# Side-chain replacements in a minibinder against alpha-ribazole phosphatase

The starting design is a 64-residue helical minibinder that rests against alpha-ribazole phosphatase from Ralstonia, mainly through its first, second and fourth helices.

Target sequence: MDFILIRHARPAMTAGLCYGRTDLPLADPMDPHPSAIADKLTAHVPHRLLASPLQRSRLTAEAIARVVDVPTLEIDARLMELDFGAWEGCQWDDLPRAQVDRWAHDLVHGNPHGGESAADLLARVTAWAEATAAAEASCVWAVTHAGCMRALAAHWLQRPLAETLQWPLQWGGACGFRVQPDGLPVLLFWNR

Starting design: MKLSDKEKEKIIEEFMDNGGWYAYGYYTKEEIKEGLEELEKIMKSDDPSLEEILEELLEILKKK

This is the structural model for those sequences.
Amino acid sequence: MDFILIRHARPAMTAGLCYGRTDLPLADPMDPHPSAIADKLTAHVPHRLLASPLQRSRLTAEAIARVVDVPTLEIDARLMELDFGAWEGCQWDDLPRAQVDRWAHDLVHGNPHGGESAADLLARVTAWAEATAAAEASCVWAVTHAGCMRALAAHWLQRPLAETLQWPLQWGGACGFRVQPDGLPVLLFWNR
Amino acid sequence: MKLSDKEKEKIIEEFMDNGGWYAYGYYTKEEIKEGLEELEKIMKSDDPSLEEILEELLEILKKK
């Protein structure tokens, strides 16, 4: 099965804001345009389109569905961004530097904000991927968040999560993985 | 390479948000801005992609 993971388009009011579960609206006009997202993915015809319930993801997926012929849009809460707990809605630069530094040096298990660890996010997103791969489909598109995309990449490619943070991933950017029962996962592309 | 103020602001926002968990853990907004101003002086391409800019910016910041 080919997994095409798409980062939502640019949210409004991002100016150094820490947001995960905070339900930010999309920028208007949508940036990038849904056609610009879909036009880079024409080689990967979707059997299913899924999205996170957060509006920045859901609205991006709805806009893609207007320019790509897909049978349905499915909402799955396992595709939500990391819950940053007490850090939600704060400016990153205003957070206690020592807490941010500790989090950065314990990315997998740290949650000084009291929300989700990256391990928590990985557990729910891999459960989604396994359930999705069990269904009969050759290609799925999922509009989700950078945290989910990086966690799945680290998992499938057997690389440290911290390494994936060095890989550019733009708003509206996509990554593709081929996941097979009897083979190692293959990276098809990153940040297309 | 020469960037407008609007282009710089978008690149800084993309780098900060693109790296979300990483950029804020290692670099302040001011460090990112300074790195981008350094990159503007040394980048050989006149029309680099955003991906190229973000990758090169990260390399500059890692050296600090």

On binder helix 1, Asp17 forms a salt bridge with target Arg7, and Asn18 lies against target Pro168 and Leu169. Helix 2 sets Trp21 among target Leu82, Phe84, Trp103, Gly147 and Leu165, while helix 4 runs along target Gln166, Pro168 and Gln170. All structures and effects on binding described here are computed, not measured.

## Step 1: Trp21Val

Replacing binder Trp21 with valine leaves predicted binding about the same. Valine keeps only target Phe84 from the old contacts and adds Trp92. Binder Tyr22 meanwhile reaches target Trp103 and Leu107, which may compensate for the missing ring. Trp21 stays.

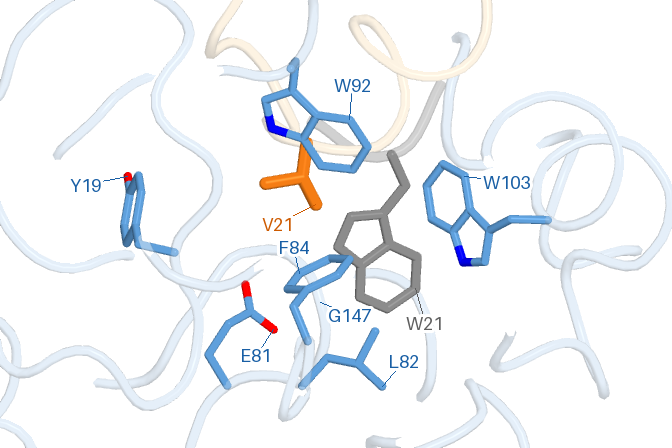
Trp21Val, with the old side chain gray, the new one orange and target residues, including Phe84, Trp92 and Trp103, blue. Dashes in these pictures mark polar contacts in a single prediction; the text counts only contacts that most of the models share.

## Step 2: Gly19Tyr

With Gly19Tyr, the design is predicted to bind far better. Glycine only grazes target Leu165, whereas tyrosine lies against Gln166, Trp167 and Pro168, probably covering surface that was left open. The pose also shifts, and binder Asp17 gains a salt bridge with target Arg10. This becomes the best design so far.

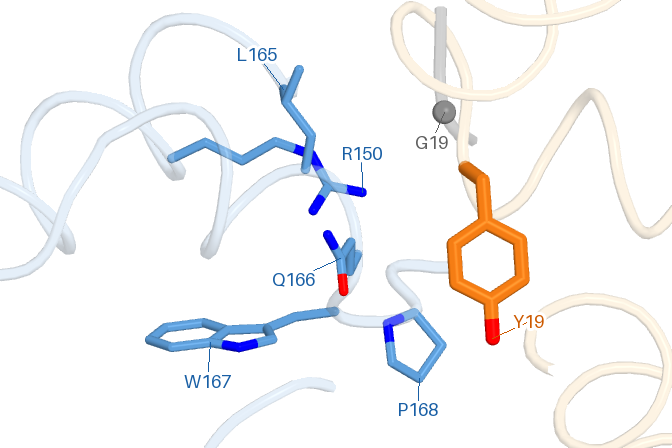
Gly19Tyr beside target Leu165, Gln166, Trp167 and Pro168.

## Step 3: Gly25Ile

Computed binding goes up with Gly25Ile in helix 2. The backbone keeps its hydrogen bond to target Arg97, and the new side chain meets target Trp92, Val100 and Trp103. A nonpolar group suits this hydrophobic patch, and removing glycine may also steady the helix. Ile25 is carried forward.

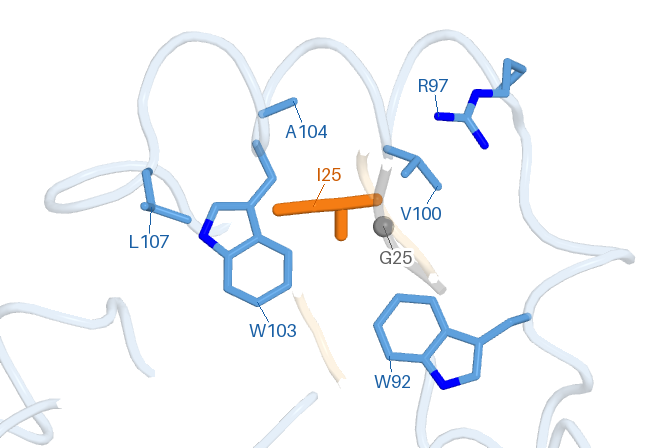
Gly25Ile among target Trp92, Arg97, Val100 and Trp103.

## Step 4: Lys29Phe

The predicted effect of Lys29Phe, in helix 3, is negative. A marginal contact with target Asp93 becomes a hydrogen bond from the binder backbone, but binder Ile25 loses target Trp92. Removing a positive charge near an aspartate may contribute, and Lys29 is retained.

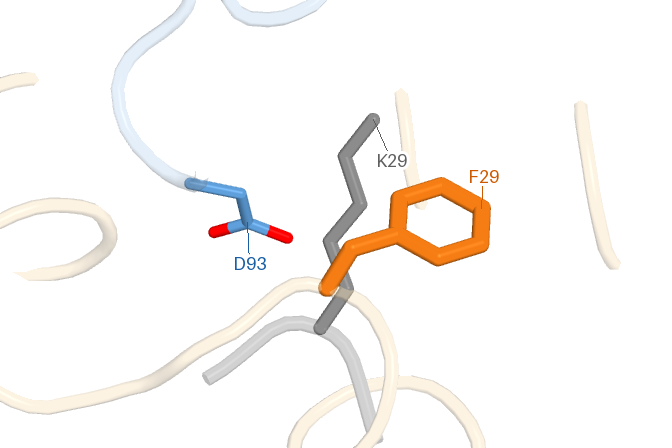
Lys29Phe near target Asp93.

## Step 5: Asp17Ile and Ile25Ser

Together, Asp17Ile and Ile25Ser lower predicted affinity. Binder Ile17 still touches target Trp171 but cannot make aspartate's hydrogen bond to it. The small, polar Ser25 contacts target Trp103 and Ala104, giving up Trp92, Val100 and the bond to Arg97. Either replacement could be responsible, and neither is kept.

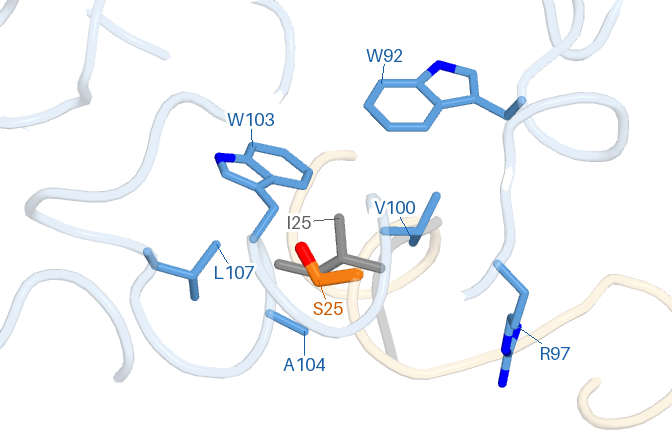
Ile25Ser with target Trp92, Val100, Trp103 and Ala104.

## Step 6: Tyr24Phe

Tyr24Phe makes little difference to computed binding. Both rings reach from helix 2 to target Gly16 and Trp92, suggesting that the hydroxyl adds little. The best design so far keeps Tyr24.

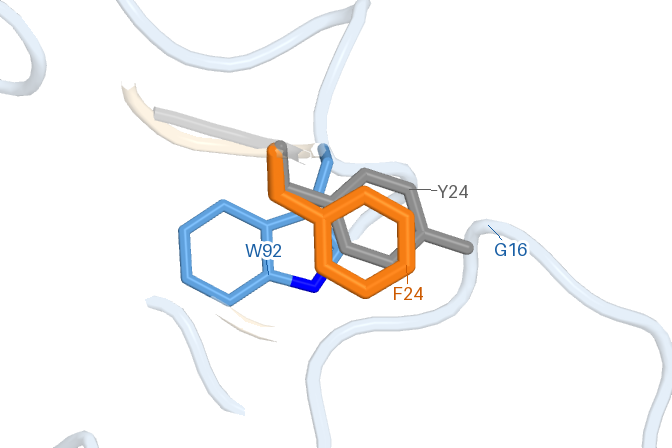
Tyr24Phe next to target Gly16 and Trp92.

## Step 7: Ile25Leu

By the model, the Ile25Leu variant is about as likely to bind as the best design so far. Leucine retains target Trp103 and the backbone bond to Arg97, though not Trp92 or Val100. The patch seems to accept different hydrophobic shapes. Ile25 stays.

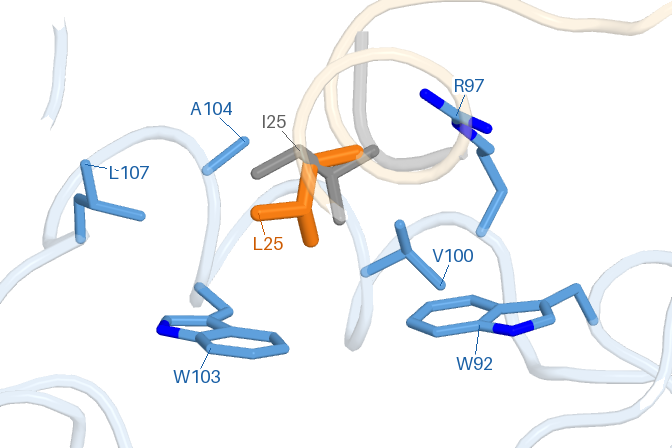
Ile25Leu among target Trp92, Arg97, Val100 and Trp103.

## Step 8: Asp17His and Tyr26Trp

The design carrying Asp17His and Tyr26Trp is predicted to bind worse. Histidine adds target Thr14 but loses the hydrogen bond to Trp171. Tryptophan still touches target Ala104 without bonding to its backbone, and neighbouring binder Ile25 loses target Trp92 and Val100. The larger ring may disturb that packing, but the two effects cannot be separated. Both replacements are dropped.

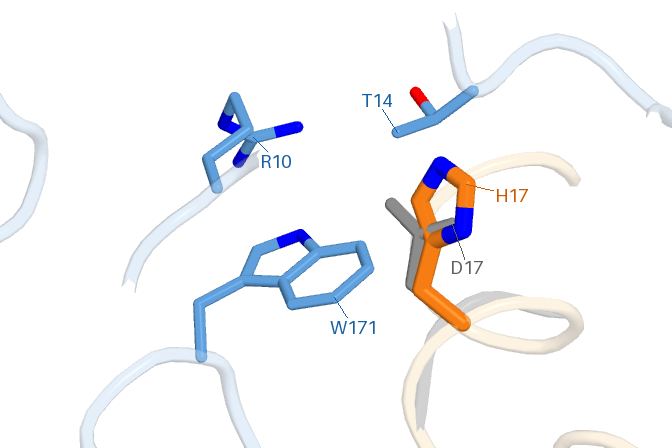
Asp17His with target Arg10, Thr14 and Trp171.

## Step 9: Ile25Leu and Tyr26Gly

Combining Ile25Leu with Tyr26Gly makes the design far less likely to bind, by the model. The binder cannot be placed reliably, so its new contacts are unknown. Because Ile25Leu alone is neutral, suspicion falls on Tyr26Gly, which removes the ring lying on target Ala104 and may loosen helix 2. The pair is discarded.

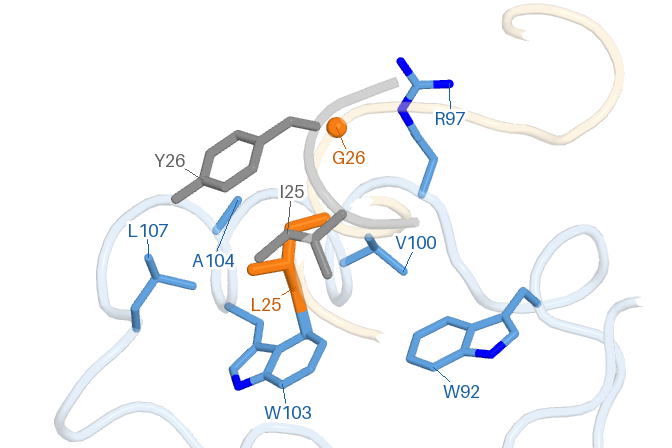
Ile25Leu and Tyr26Gly with target Trp92, Arg97, Trp103 and Ala104.

## Step 10: Ile25Phe

Predicted affinity is essentially unchanged by Ile25Phe. The ring keeps target Val100 and Trp103, loses Trp92, and extends to Ala104, Leu107 and Leu165. Wider contact apparently offers no advantage once a hydrophobic side chain occupies this position, and Ile25 remains.

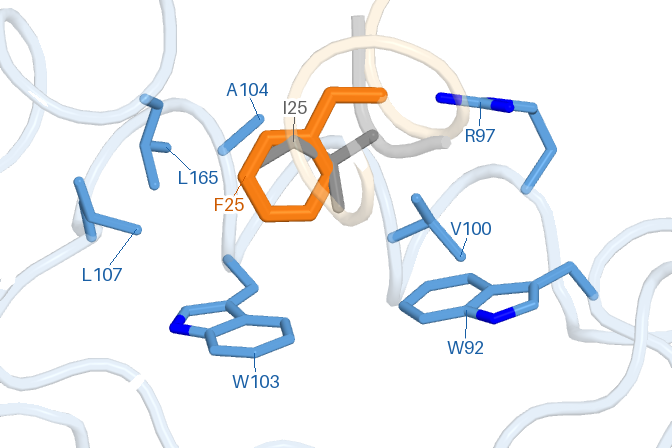
Ile25Phe among target Val100, Trp103, Ala104, Leu107 and Leu165.

## Step 11: Asp17Phe

Computed binding holds about level with Asp17Phe. The hydrogen bond to target Trp171 disappears, but the ring still touches that residue and adds target Arg10, Met13 and Ala15. New packing may offset the lost polar contact. Asp17 is retained.

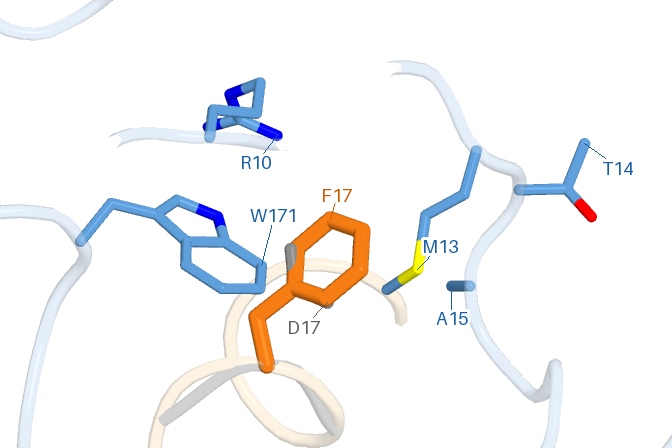
Asp17Phe beside target Arg10, Met13, Ala15 and Trp171.

## Step 12: Tyr27Gln and Lys29Asn

With Tyr27Gln and Lys29Asn, predicted affinity is much lower. Binder loop position 27 only brushes target Arg97 before and after, while position 29 loses its faint contact with target Asp93. Binder Tyr26 loses its hydrogen bond to target Ala104, but that also happens in neutral variants. The contacts do not explain so large a drop, and neither replacement is kept.

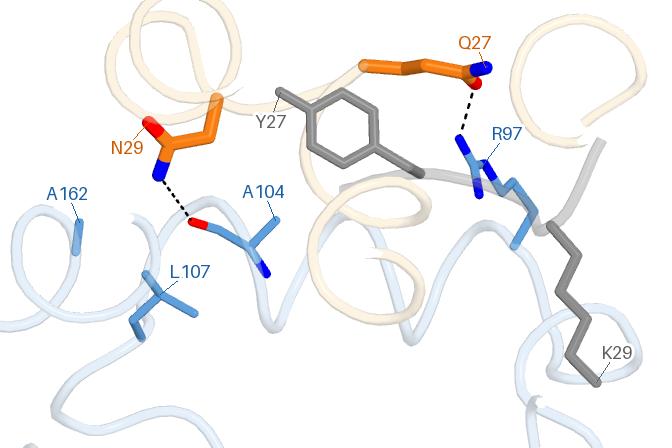
Tyr27Gln and Lys29Asn, with the old binder laid onto the new pose, and target Arg97, Ala104, Leu107 and Ala162.

## Step 13: Tyr24Met

The predicted effect of Tyr24Met is neutral. Methionine keeps target Trp92 and loses Gly16, so a flexible nonpolar chain appears able to stand in for the ring. Tyr24 stays.

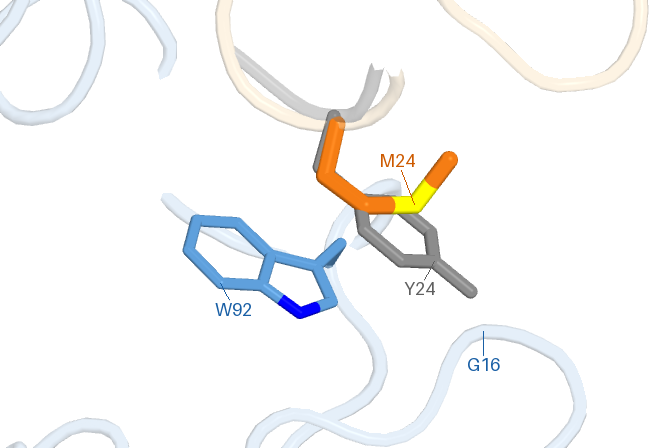
Tyr24Met next to target Gly16 and Trp92.

## Step 14: Tyr22Trp

Computed binding goes down with Tyr22Trp in helix 2. Tyrosine lies against target Leu165 and Gln166, whereas tryptophan keeps Leu165 and trades Gln166 for Leu107, Arg150 and Leu161. The bulkier ring may fit less comfortably despite its reach, and Tyr22 is retained.

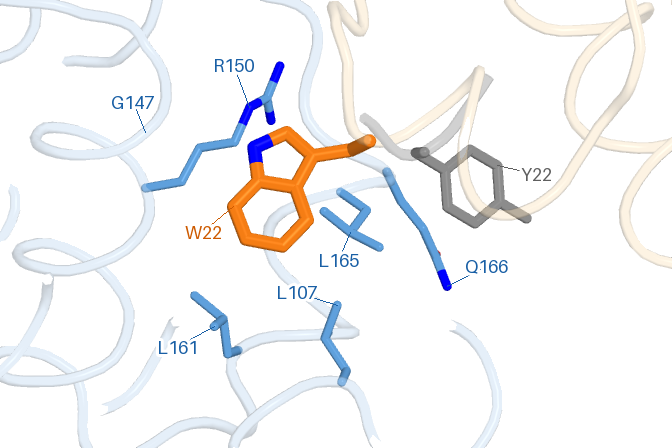
Tyr22Trp among target Leu107, Arg150, Leu161, Leu165 and Gln166.

## Step 15: Tyr19Gln

The Tyr19Gln variant is predicted to bind worse. Glutamine hydrogen-bonds to the backbone of target Gln166 and still touches Pro168, but no longer Trp167. The new bond probably cannot replace the broad face of the ring. Binder Tyr19 stays.

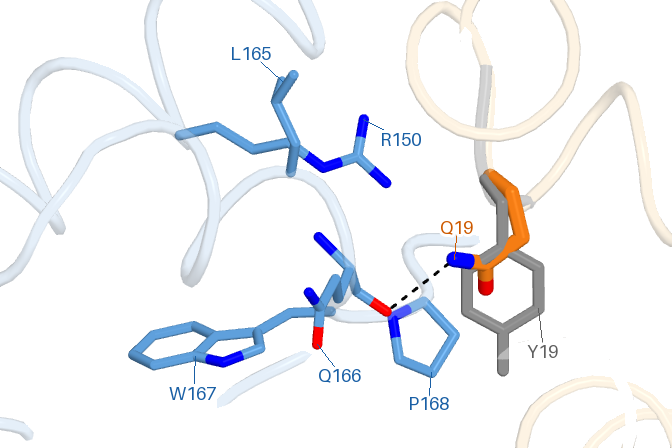
Tyr19Gln beside target Gln166, Trp167 and Pro168.

## Step 16: Met16Arg and Asn18Leu

Met16Arg and Asn18Leu, both in helix 1, together raise predicted affinity. Methionine has no stable target contact, whereas arginine forms a salt bridge with target Asp93. Leucine preserves the binder's backbone bonds to target Arg150 and Leu169 and extends the packing from Gln170 to the nonpolar Pro168 and Leu169. Charge pairing, hydrophobic contact or both could account for the gain, which comes although binder Asp17 loses its hydrogen bond to target Trp171. Both replacements are kept.

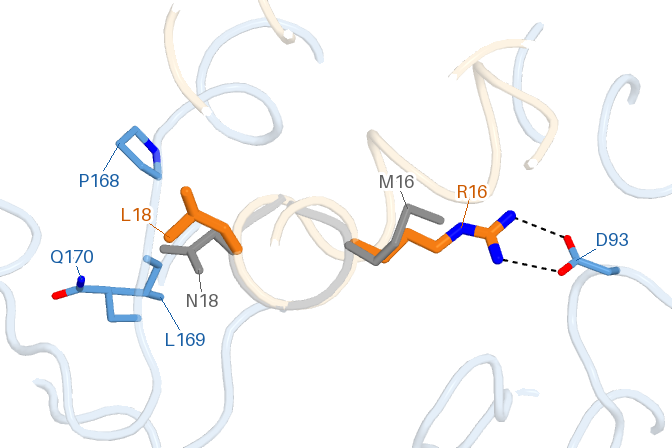
Met16Arg and Asn18Leu with target Asp93, Pro168, Leu169 and Gln170.

## The design with Met16Arg, Asn18Leu, Gly19Tyr and Gly25Ile

The best design overall carries these four replacements. It is predicted to bind far better than the start, and its interface is modelled with confidence.

Final design: MKLSDKEKEKIIEEFRDLYGWYAYIYYTKEEIKEGLEELEKIMKSDDPSLEEILEELLEILKKK

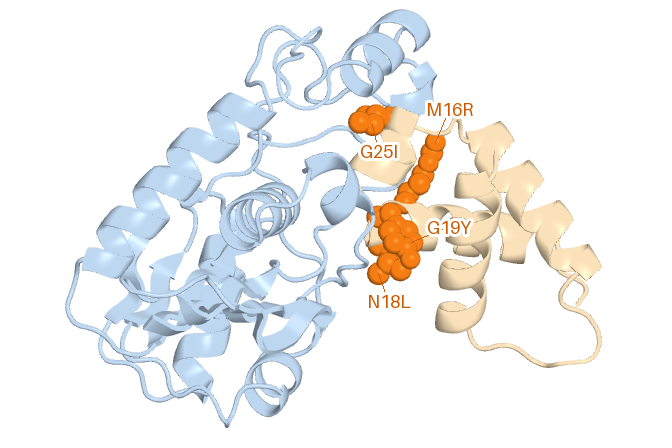
The final complex, with the target pale blue, the binder pale orange and side chains that differ from the start as orange spheres.

## What this target wants from a binder

The predictions favor an interface carried by binder helices 1 and 2, with substantial side chains at positions 19 and 25. At 19, tyrosine against target Gln166, Trp167 and Pro168 outperforms glycine and glutamine. At 25, isoleucine, leucine and phenylalanine serve about equally on the hydrophobic patch around target Trp103. Binder Arg16 and Leu18 are favored as a pair, placing a positive charge by target Asp93 and a nonpolar chain by Pro168 and Leu169.

Other binder positions have some latitude in the model: 17 accepts phenylalanine, 24 accepts phenylalanine or methionine, and 21 accepts valine in the starting design. The predictions favor keeping binder Tyr22 over tryptophan and Lys29 over phenylalanine. They also favor retaining Tyr26 and Tyr27, though that evidence comes only from paired replacements. They argue against glycine at 19, 25 and probably 26, and give no reason to enlarge a side chain merely because it would touch more of the target.